# Fitting a nanobody to a KTSC domain, one side chain at a time

The surface this nanobody covers on its target, a KTSC domain-containing protein, is built mostly from helices. They present aromatic and aliphatic side chains alongside hydroxyl groups and a positively charged arginine. Neighbouring strands add more aromatic rings, and loops contribute charged side chains and exposed backbone.

Target sequence: MKRYRNLDGNSGVTAYECGDGFIRIRFINGDTYEYTDEATGPEHVANLRQLARAGRGLATYVSRFVHDDYARKF

Starting nanobody sequence: EVQLVESGGGVVQPGGSLRLSCAASGFTLSSTFNYWYRQAAGIERELIASILLPGIIKYVDSVKGRFTISRDNSENTMYLQMNSLRAEDTGLYYCTAEDYGALSPGEDGVEYWGQGTLVTVSS

Structure prediction before any mutation:
Amino acid sequence: MKRYRNLDGNSGVTAYECGDGFIRIRFINGDTYEYTDEATGPEHVANLRQLARAGRGLATYVSRFVHDDYARKF
Amino acid sequence: EVQLVESGGGVVQPGGSLRLSCAASGFTLSSTFNYWYRQAAGIERELIASILLPGIIKYVDSVKGRFTISRDNSENTMYLQMNSLRAEDTGLYYCTAEDYGALSPGEDGVEYWGQGTLVTVSS
């Protein structure tokens, strides 16, 4: 996984992994969530990948717009 | 001190237009997620439009094609252009800014609220 930059210093996201049609996001509590085109929707996955690379807004987007629409939780 | 001030509300005929403004001070608006809500009497506030980094824009279905959210970063101000107004658009309109401080998938960031501006659509 890549380290999430956390440019604002207050996000609970620690790491992410992007791939074809998915993103995995690790949070500070140790949980990892996988979001996919199929389970989450391709628009959300694209937006999540954009925010992850930008290093800000990722956790807030998940909470506000994606909610519980993950494919897997580890 | 963080402050959001809405303006531009008023009384308008059905089919008319209004442009709401949301001026931010004490922080940079483009460093937050920005929202418009509306609240009709006796109803819970409804999120109607969002402008996110980097220019991701979302609308609730009932306003799509009629309302346009925008942001002028040089003026630190957000706008809501409302066209083809209907009686059901009557309500108190709030602008908000949400920081990026969510710690987990179920937790929201800190959200700052304006005082609201009243829009009345009546014949």

Residues are numbered sequentially along each chain, without an antibody numbering scheme. Every structure here is predicted, and every verdict on binding is computed from those structures, not measured.

All three of the nanobody's binding loops, CDR1, CDR2 and CDR3, meet the target, as does a little of its framework. Each mutant is made from, and compared with, the parent sequence, meaning the best design so far. Substitutions are always in the nanobody.

## 1. Y35D

In CDR1, Y35 rests against the target's R64. Y35D trades its aromatic ring for a short acidic side chain. Engineered into the parent sequence, this substitution is predicted to loosen binding greatly.

No reliable bound structure emerges. An acid near an arginine sounds attractive, but the position probably depends on tyrosine's particular size and shape.

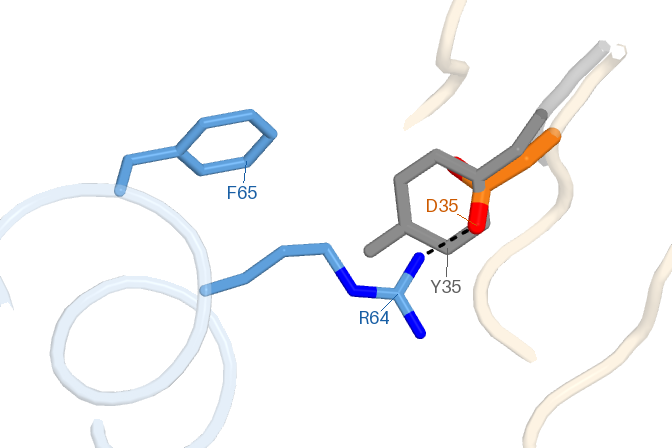
Y35D beside target R64 and F65, with the old side chain in gray, the new one in orange and target residues in blue. In every panel, a dashed line is a polar contact in that particular model; the text follows the consensus of the predictions, so the two can differ.

## 2. A102S

A102 in CDR3 makes a backbone-to-backbone hydrogen bond with target G12 and nestles against target A59. With A102S, which adds a hydroxyl, the interaction is expected to be disfavored.

The mutant's placement is uncertain. One possibility is that this close approach leaves a hydroxyl with neither room nor a partner.

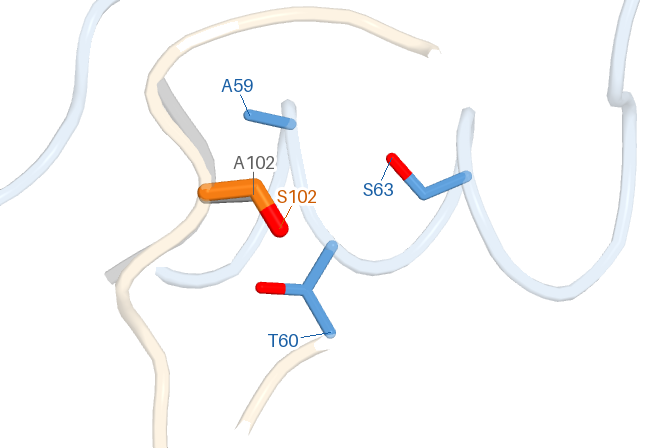
A102S with target A59, T60 and S63.

## 3. E98I

E98 in CDR3 lies against target T60 and forms a salt bridge with target R64. E98I puts a branched hydrocarbon in its place. The modelled interface is plausibly far less stable.

The new contacts cannot be read with confidence, but isoleucine cannot pair with arginine's charge, and that is the likely cost.

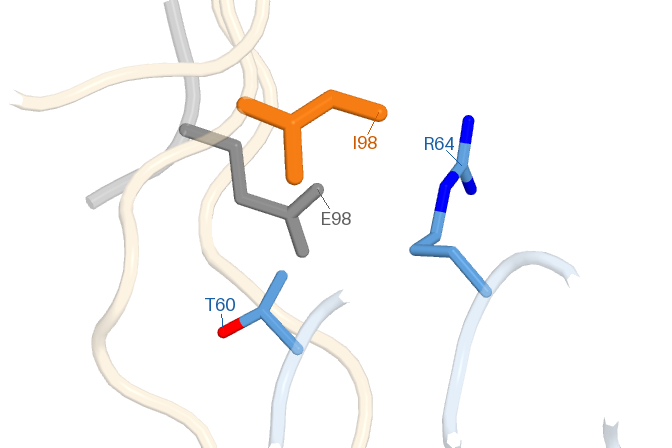
E98I with target T60 and R64.

## 4. P105M

P105 in CDR3 sits in a hydrophobic patch formed by target F27, Y33 and V62. P105M swaps its compact ring for a long, flexible side chain. By prediction, this likely disfavors complex formation.

The complex is too uncertain to inspect. Since methionine is also hydrophobic, proline's shape or its restraint on the backbone may be what matters.

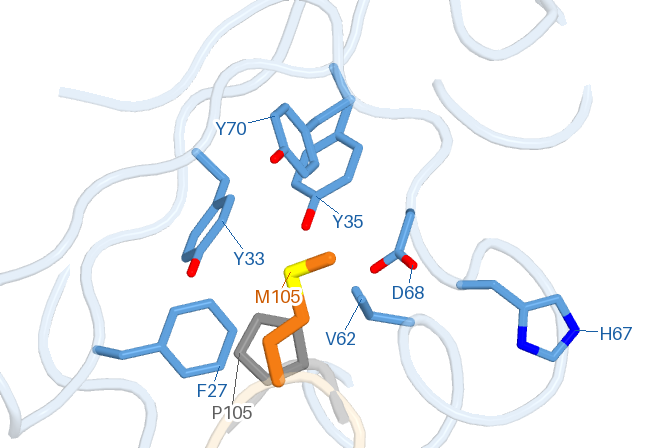
P105M with target residues including F27, Y33 and V62.

## 5. E107N

E107 in CDR3 hydrogen-bonds to target S63 through its backbone. E107N shortens the side chain and removes its charge. Built into the parent sequence, it loosens predicted binding.

There is no dependable model of the bound mutant, and the old contact does not explain the result, since asparagine offers the same backbone groups.

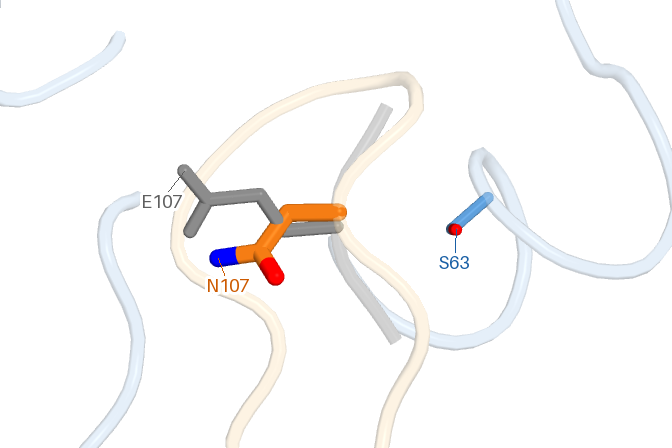
E107N beside target S63.

## 6. G106R

G106 in CDR3 only grazes target S63. G106R installs a long, positively charged side chain where there was none. In this mutant, interaction with the target is expected to be favored.

R106 reaches target D68 and forms a salt bridge. The gain plausibly comes from engaging a charge that glycine cannot reach. G106R joins the parent sequence.

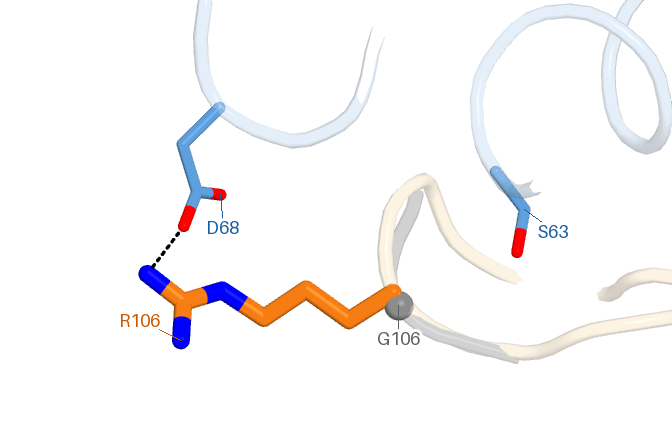
G106R with target S63 and D68.

## 7. E98W

E98W replaces the CDR3 glutamate that touches target T60 and pairs with target R64, this time with a large aromatic side chain. The computed interface is plausibly much less stable.

No convincing arrangement of the complex is found. Tryptophan can stack against arginine, but here that apparently cannot stand in for a salt bridge.

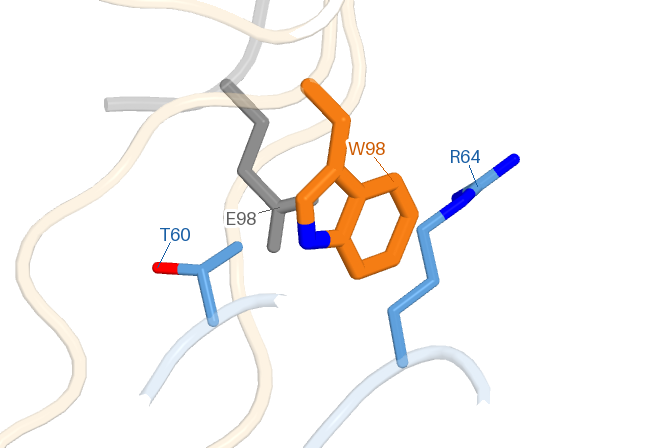
E98W with target T60 and R64.

## 8. D108P

D108 in CDR3 hydrogen-bonds to target S63 through both its backbone and its side chain. D108P removes the acid and ties the backbone into a ring. In the prediction, this likely favors complex formation.

P108 only brushes target S63. Nanobody E107 also loses its bond to S63, and nanobody L103 eases off target G12, while nanobody P105 regains packing against target V62. The contacts alone hardly explain a gain, so proline may be holding the loop in a useful shape. The parent sequence now carries G106R+D108P.

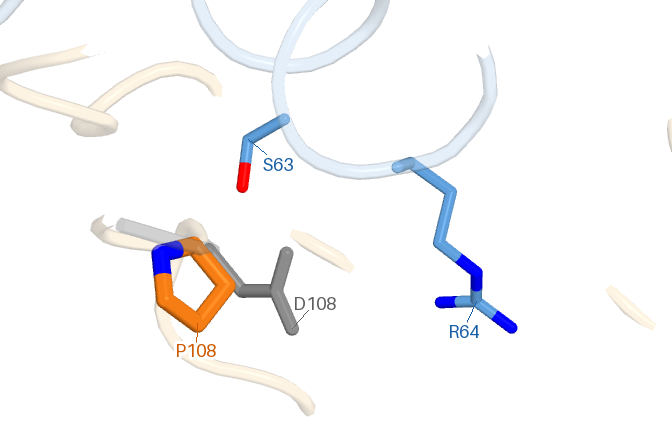
D108P with target S63 and R64.

## 9. E111D

E111 in CDR3 also forms a salt bridge with target R64. E111D keeps the charge but shortens the side chain by one carbon. Introduced into the parent sequence, it is predicted to weaken binding sharply.

D111 scarcely reaches the arginine, and the salt bridge is gone, although nanobody E107 recovers its backbone bond to target S63. The charge seems useful only on a side chain long enough to deliver it.

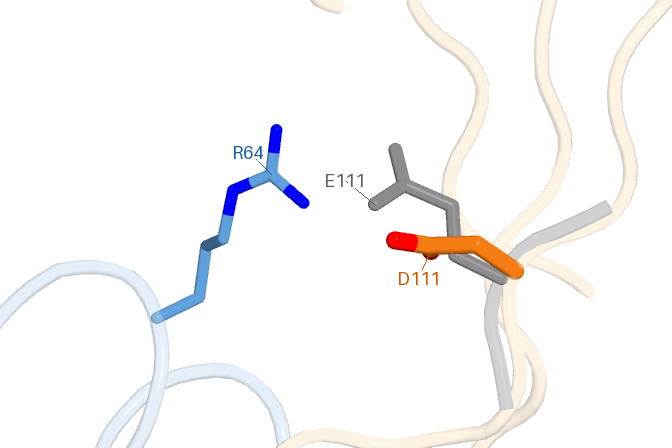
E111D beside target R64.

## 10. L53T

L53 in CDR2 leans on target L51. L53T makes it smaller and more polar. With this substitution, the interaction is computed to be favored.

T53 makes only glancing contact with target Q50 and L51. Nanobody F33 loses its packing with target L51, nanobody K58 comes away from target Y61, and nanobody P54 loses a backbone hydrogen bond to target Q50. These losses do not account for the improvement, though a smaller residue might relieve crowding. The parent sequence becomes L53T+G106R+D108P.

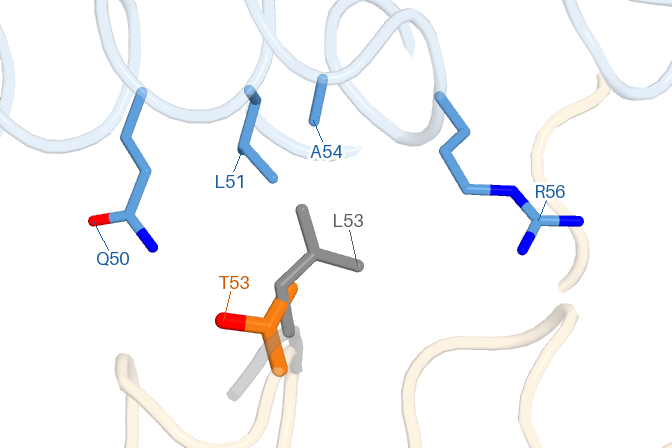
L53T with target Q50, L51, A54 and R56.

## 11. L103S

L103 in CDR3 now lightly touches target N10, G12, F27 and I28. L103S exchanges it for a small polar residue. The predicted interface is plausibly less stable.

S103 keeps those faint contacts except for N10, and nanobody K58 returns to target Y61. The cause is unclear, but leucine may loosely shield this surface from water or support its own loop.

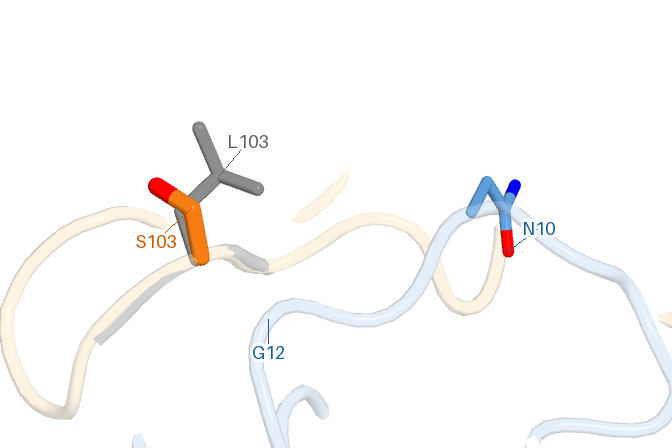
L103S with target N10 and G12.

## 12. Y35N

In the current parent sequence, Y35 of CDR1 lies against both R64 and F65 of the target. Y35N substitutes a small, neutral amide. As modelled, this likely disfavors complex formation by a wide margin.

N35 finds no consistent partner, and the framework residue Y37 loses its hydrogen bond to target R64. Nanobody F33 leaves target G57 and Y61 and picks up R64, while nanobody L52 and Y100 gain contact with target L51 and T60, respectively. The reshuffling suggests that tyrosine's fit helps organize its surroundings.

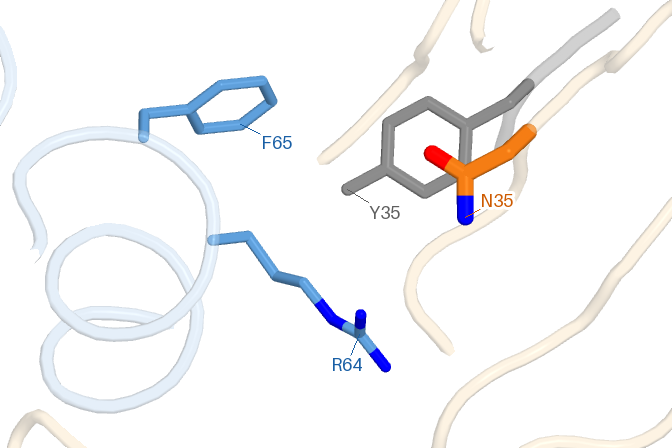
Y35N with target R64 and F65.

## 13. F33H

F33 in CDR1 fits against target G57, T60, Y61 and F65. F33H offers a smaller, polar ring. Placed in the parent sequence, it is expected to loosen binding.

H33 stays against target G57 and T60, hydrogen-bonding to T60 and to the G57 backbone, but gives up the aromatic neighbours. In CDR3, E107 regains its bond to target S63, D99 loses its bond to target T60, and P105 slips off target V62. The new hydrogen bonds apparently do not repay the lost hydrophobic packing.

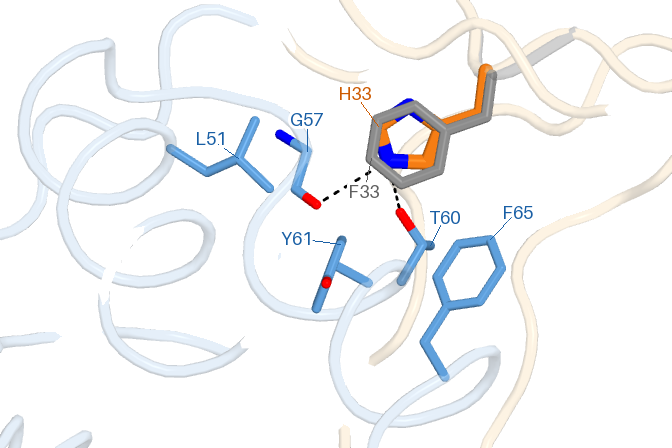
F33H with target L51, G57, T60, Y61 and F65.

## 14. D99K

D99 in CDR3 uses its backbone to hydrogen-bond with target T60. D99K reverses its charge and lengthens the side chain. The interaction is predicted to be strongly disfavored.

K99 hardly meets target T60. Nanobody G101 and E107 gain backbone bonds to target T60 and S63, respectively, but nanobody A102 and P105 lose packing on target T60 and V62. Aspartate may help shape the loop, and a positive charge may be unwelcome near the target's arginines.

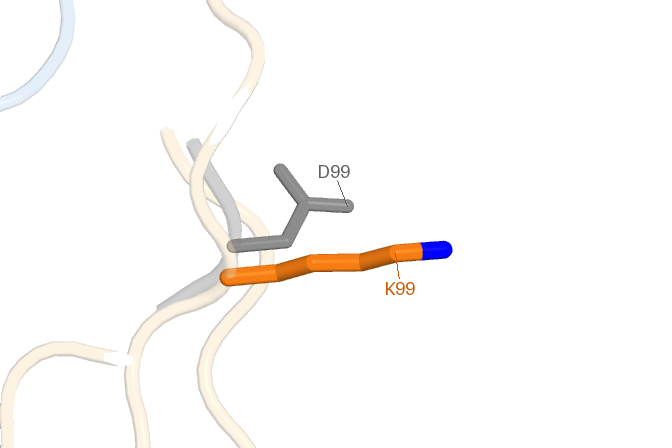
D99K, with no target residue close enough to be drawn.

## 15. S104V

S104 in CDR3 skims target F27 and S63. S104V replaces this small polar residue with a branched hydrophobic one. The modelled interface is plausibly far less stable.

V104 keeps both light contacts and adds one with target N29, while nanobody E107 regains its bond to target S63. Nothing here explains so large a drop. Perhaps the loop's turn needs serine's small size or its hydroxyl.

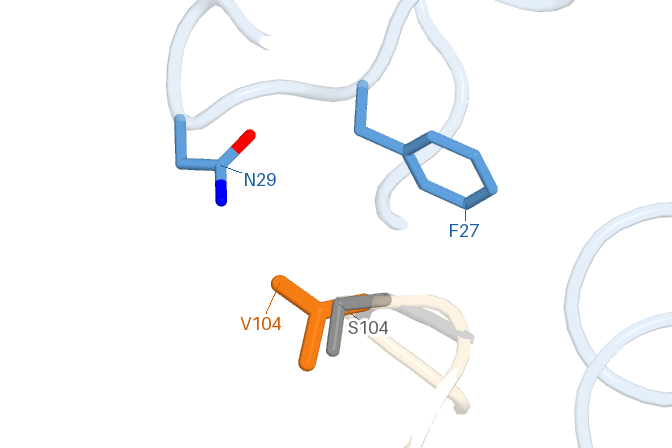
S104V with target F27 and N29.

## 16. Y100T

Y100 in CDR3 spreads across the target loop residues D8, R56 and G57. Y100T keeps a hydroxyl but removes the ring. The computation indicates that this likely disfavors complex formation heavily.

T100 still touches target G57 and hydrogen-bonds to target D8 and, through its backbone, target T60. Nanobody E107 also bonds to target S63 again. However, packing on target R56 disappears, and nanobody A102 and P105 pull away from target T60 and V62. Broad coverage by the ring seems worth more than the added polar contacts.

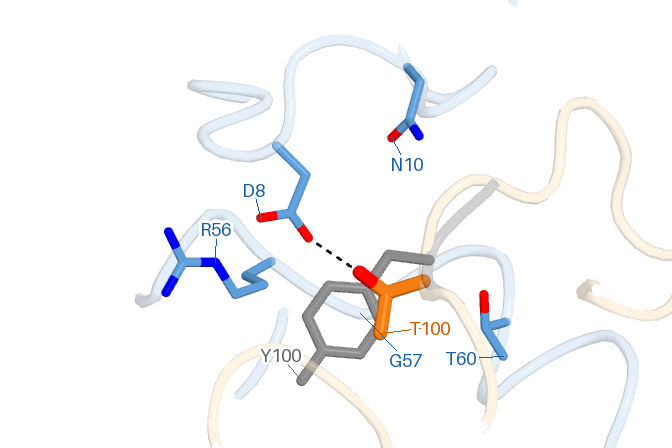
Y100T with target D8, N10, R56, G57 and T60.

## 17. E98F

E98F places a phenyl ring at the CDR3 position where glutamate contacts target T60 and pairs with target R64. Engineered into the parent sequence, it greatly loosens predicted binding.

Again the nanobody cannot be placed reliably. Isoleucine, tryptophan and phenylalanine differ in shape but fare alike, which points to the missing carboxylate as the common cause.

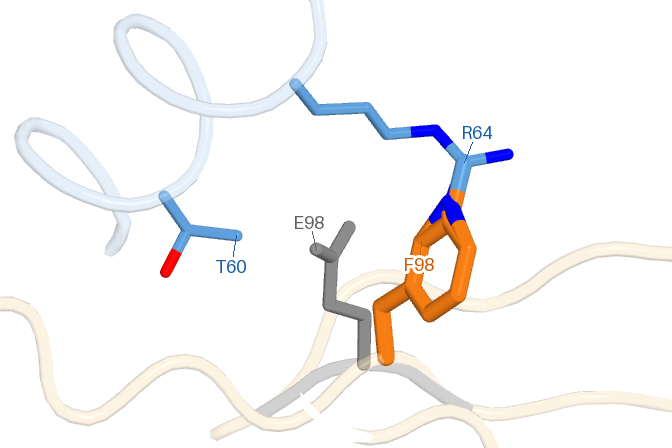
E98F with target T60 and R64.

## 18. E111W

E111W exchanges the other CDR3 glutamate paired with target R64 for a broad indole ring. In this mutant, the interaction is expected to be strongly disfavored.

W111 does lie against the arginine, and nanobody E107 regains its bond to target S63. But the salt bridge is lost, as is the hydrogen bond from nanobody Y37 to target R64. Taken with E111D, this suggests that the position needs both charge and reach.

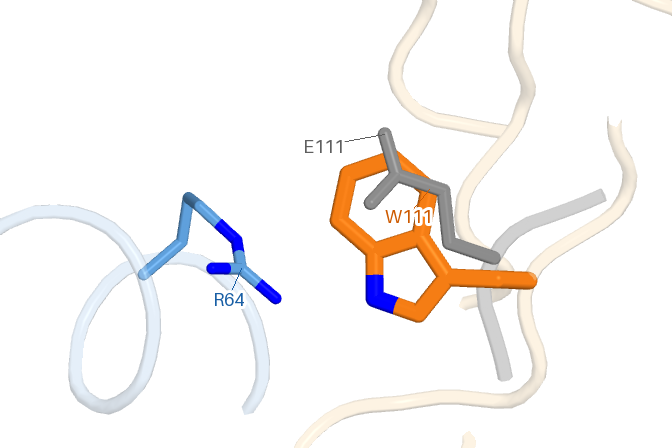
E111W beside target R64.

## 19. Y35W

Y35W enlarges the CDR1 ring that rests on target R64 and F65, keeping it aromatic. The predicted interface is plausibly much less stable.

W35 retains both partners, while nanobody F33 loses contact with target F65. That is a modest change for so large an effect, though the bigger ring may crowd its neighbours. With aspartate and asparagine also faring badly, tyrosine's exact fit appears to matter more than aromatic character alone.

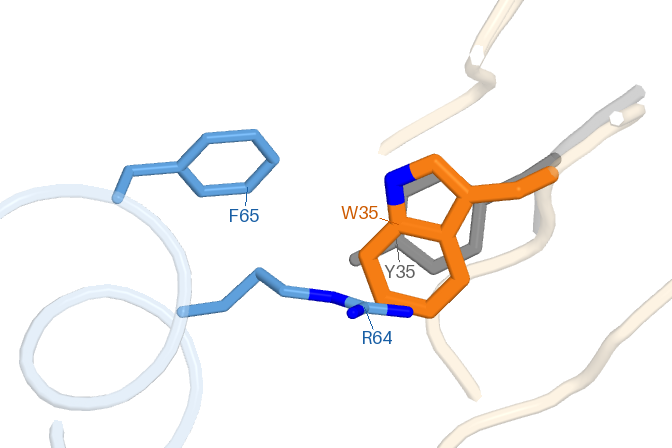
Y35W with target R64 and F65.

## What this target wants from a binder

The best design in the series carries L53T+G106R+D108P and is predicted to bind far better than the starting nanobody, with a confidently modelled interface.

Final sequence: EVQLVESGGGVVQPGGSLRLSCAASGFTLSSTFNYWYRQAAGIERELIASILTPGIIKYVDSVKGRFTISRDNSENTMYLQMNSLRAEDTGLYYCTAEDYGALSPREPGVEYWGQGTLVTVSS

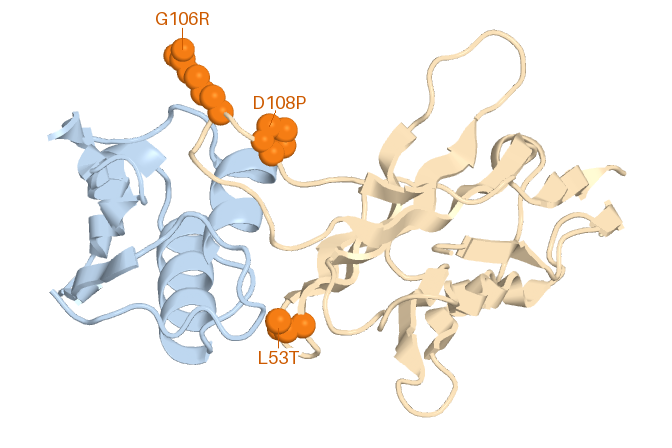
The final complex, with the target in pale blue, the nanobody in pale orange and the side chains that differ from the start as orange spheres.

Above all, the predictions favor a precise setting for target R64. The nanobody supplies salt bridges from E98 and E111, packing from Y35 and a hydrogen bond from Y37. Hydrophobic replacements for either glutamate, a shorter acid at 111, and smaller or larger residues at 35 all carry large predicted penalties.

Nearby, the models prefer broad aromatic packing to extra hydrogen bonds. Nanobody F33 covers target G57, T60, Y61 and F65, and nanobody Y100 spans target D8, R56 and G57. In CDR2, L52 and I56 provide further hydrophobic contact, though neither is varied here, and threonine is preferred to leucine at 53.

Along CDR3, the predictions favor a small alanine at 102 beside target G12, proline at 105 in the hydrophobic patch, arginine at 106 to reach target D68, and proline at 108, possibly for loop shape. They also favor keeping D99, L103, S104 and E107, whose side chains do little visible work at the interface. Avoid treating such lightly engaged residues as free to change, since the substitution tried at each one weakens predicted binding.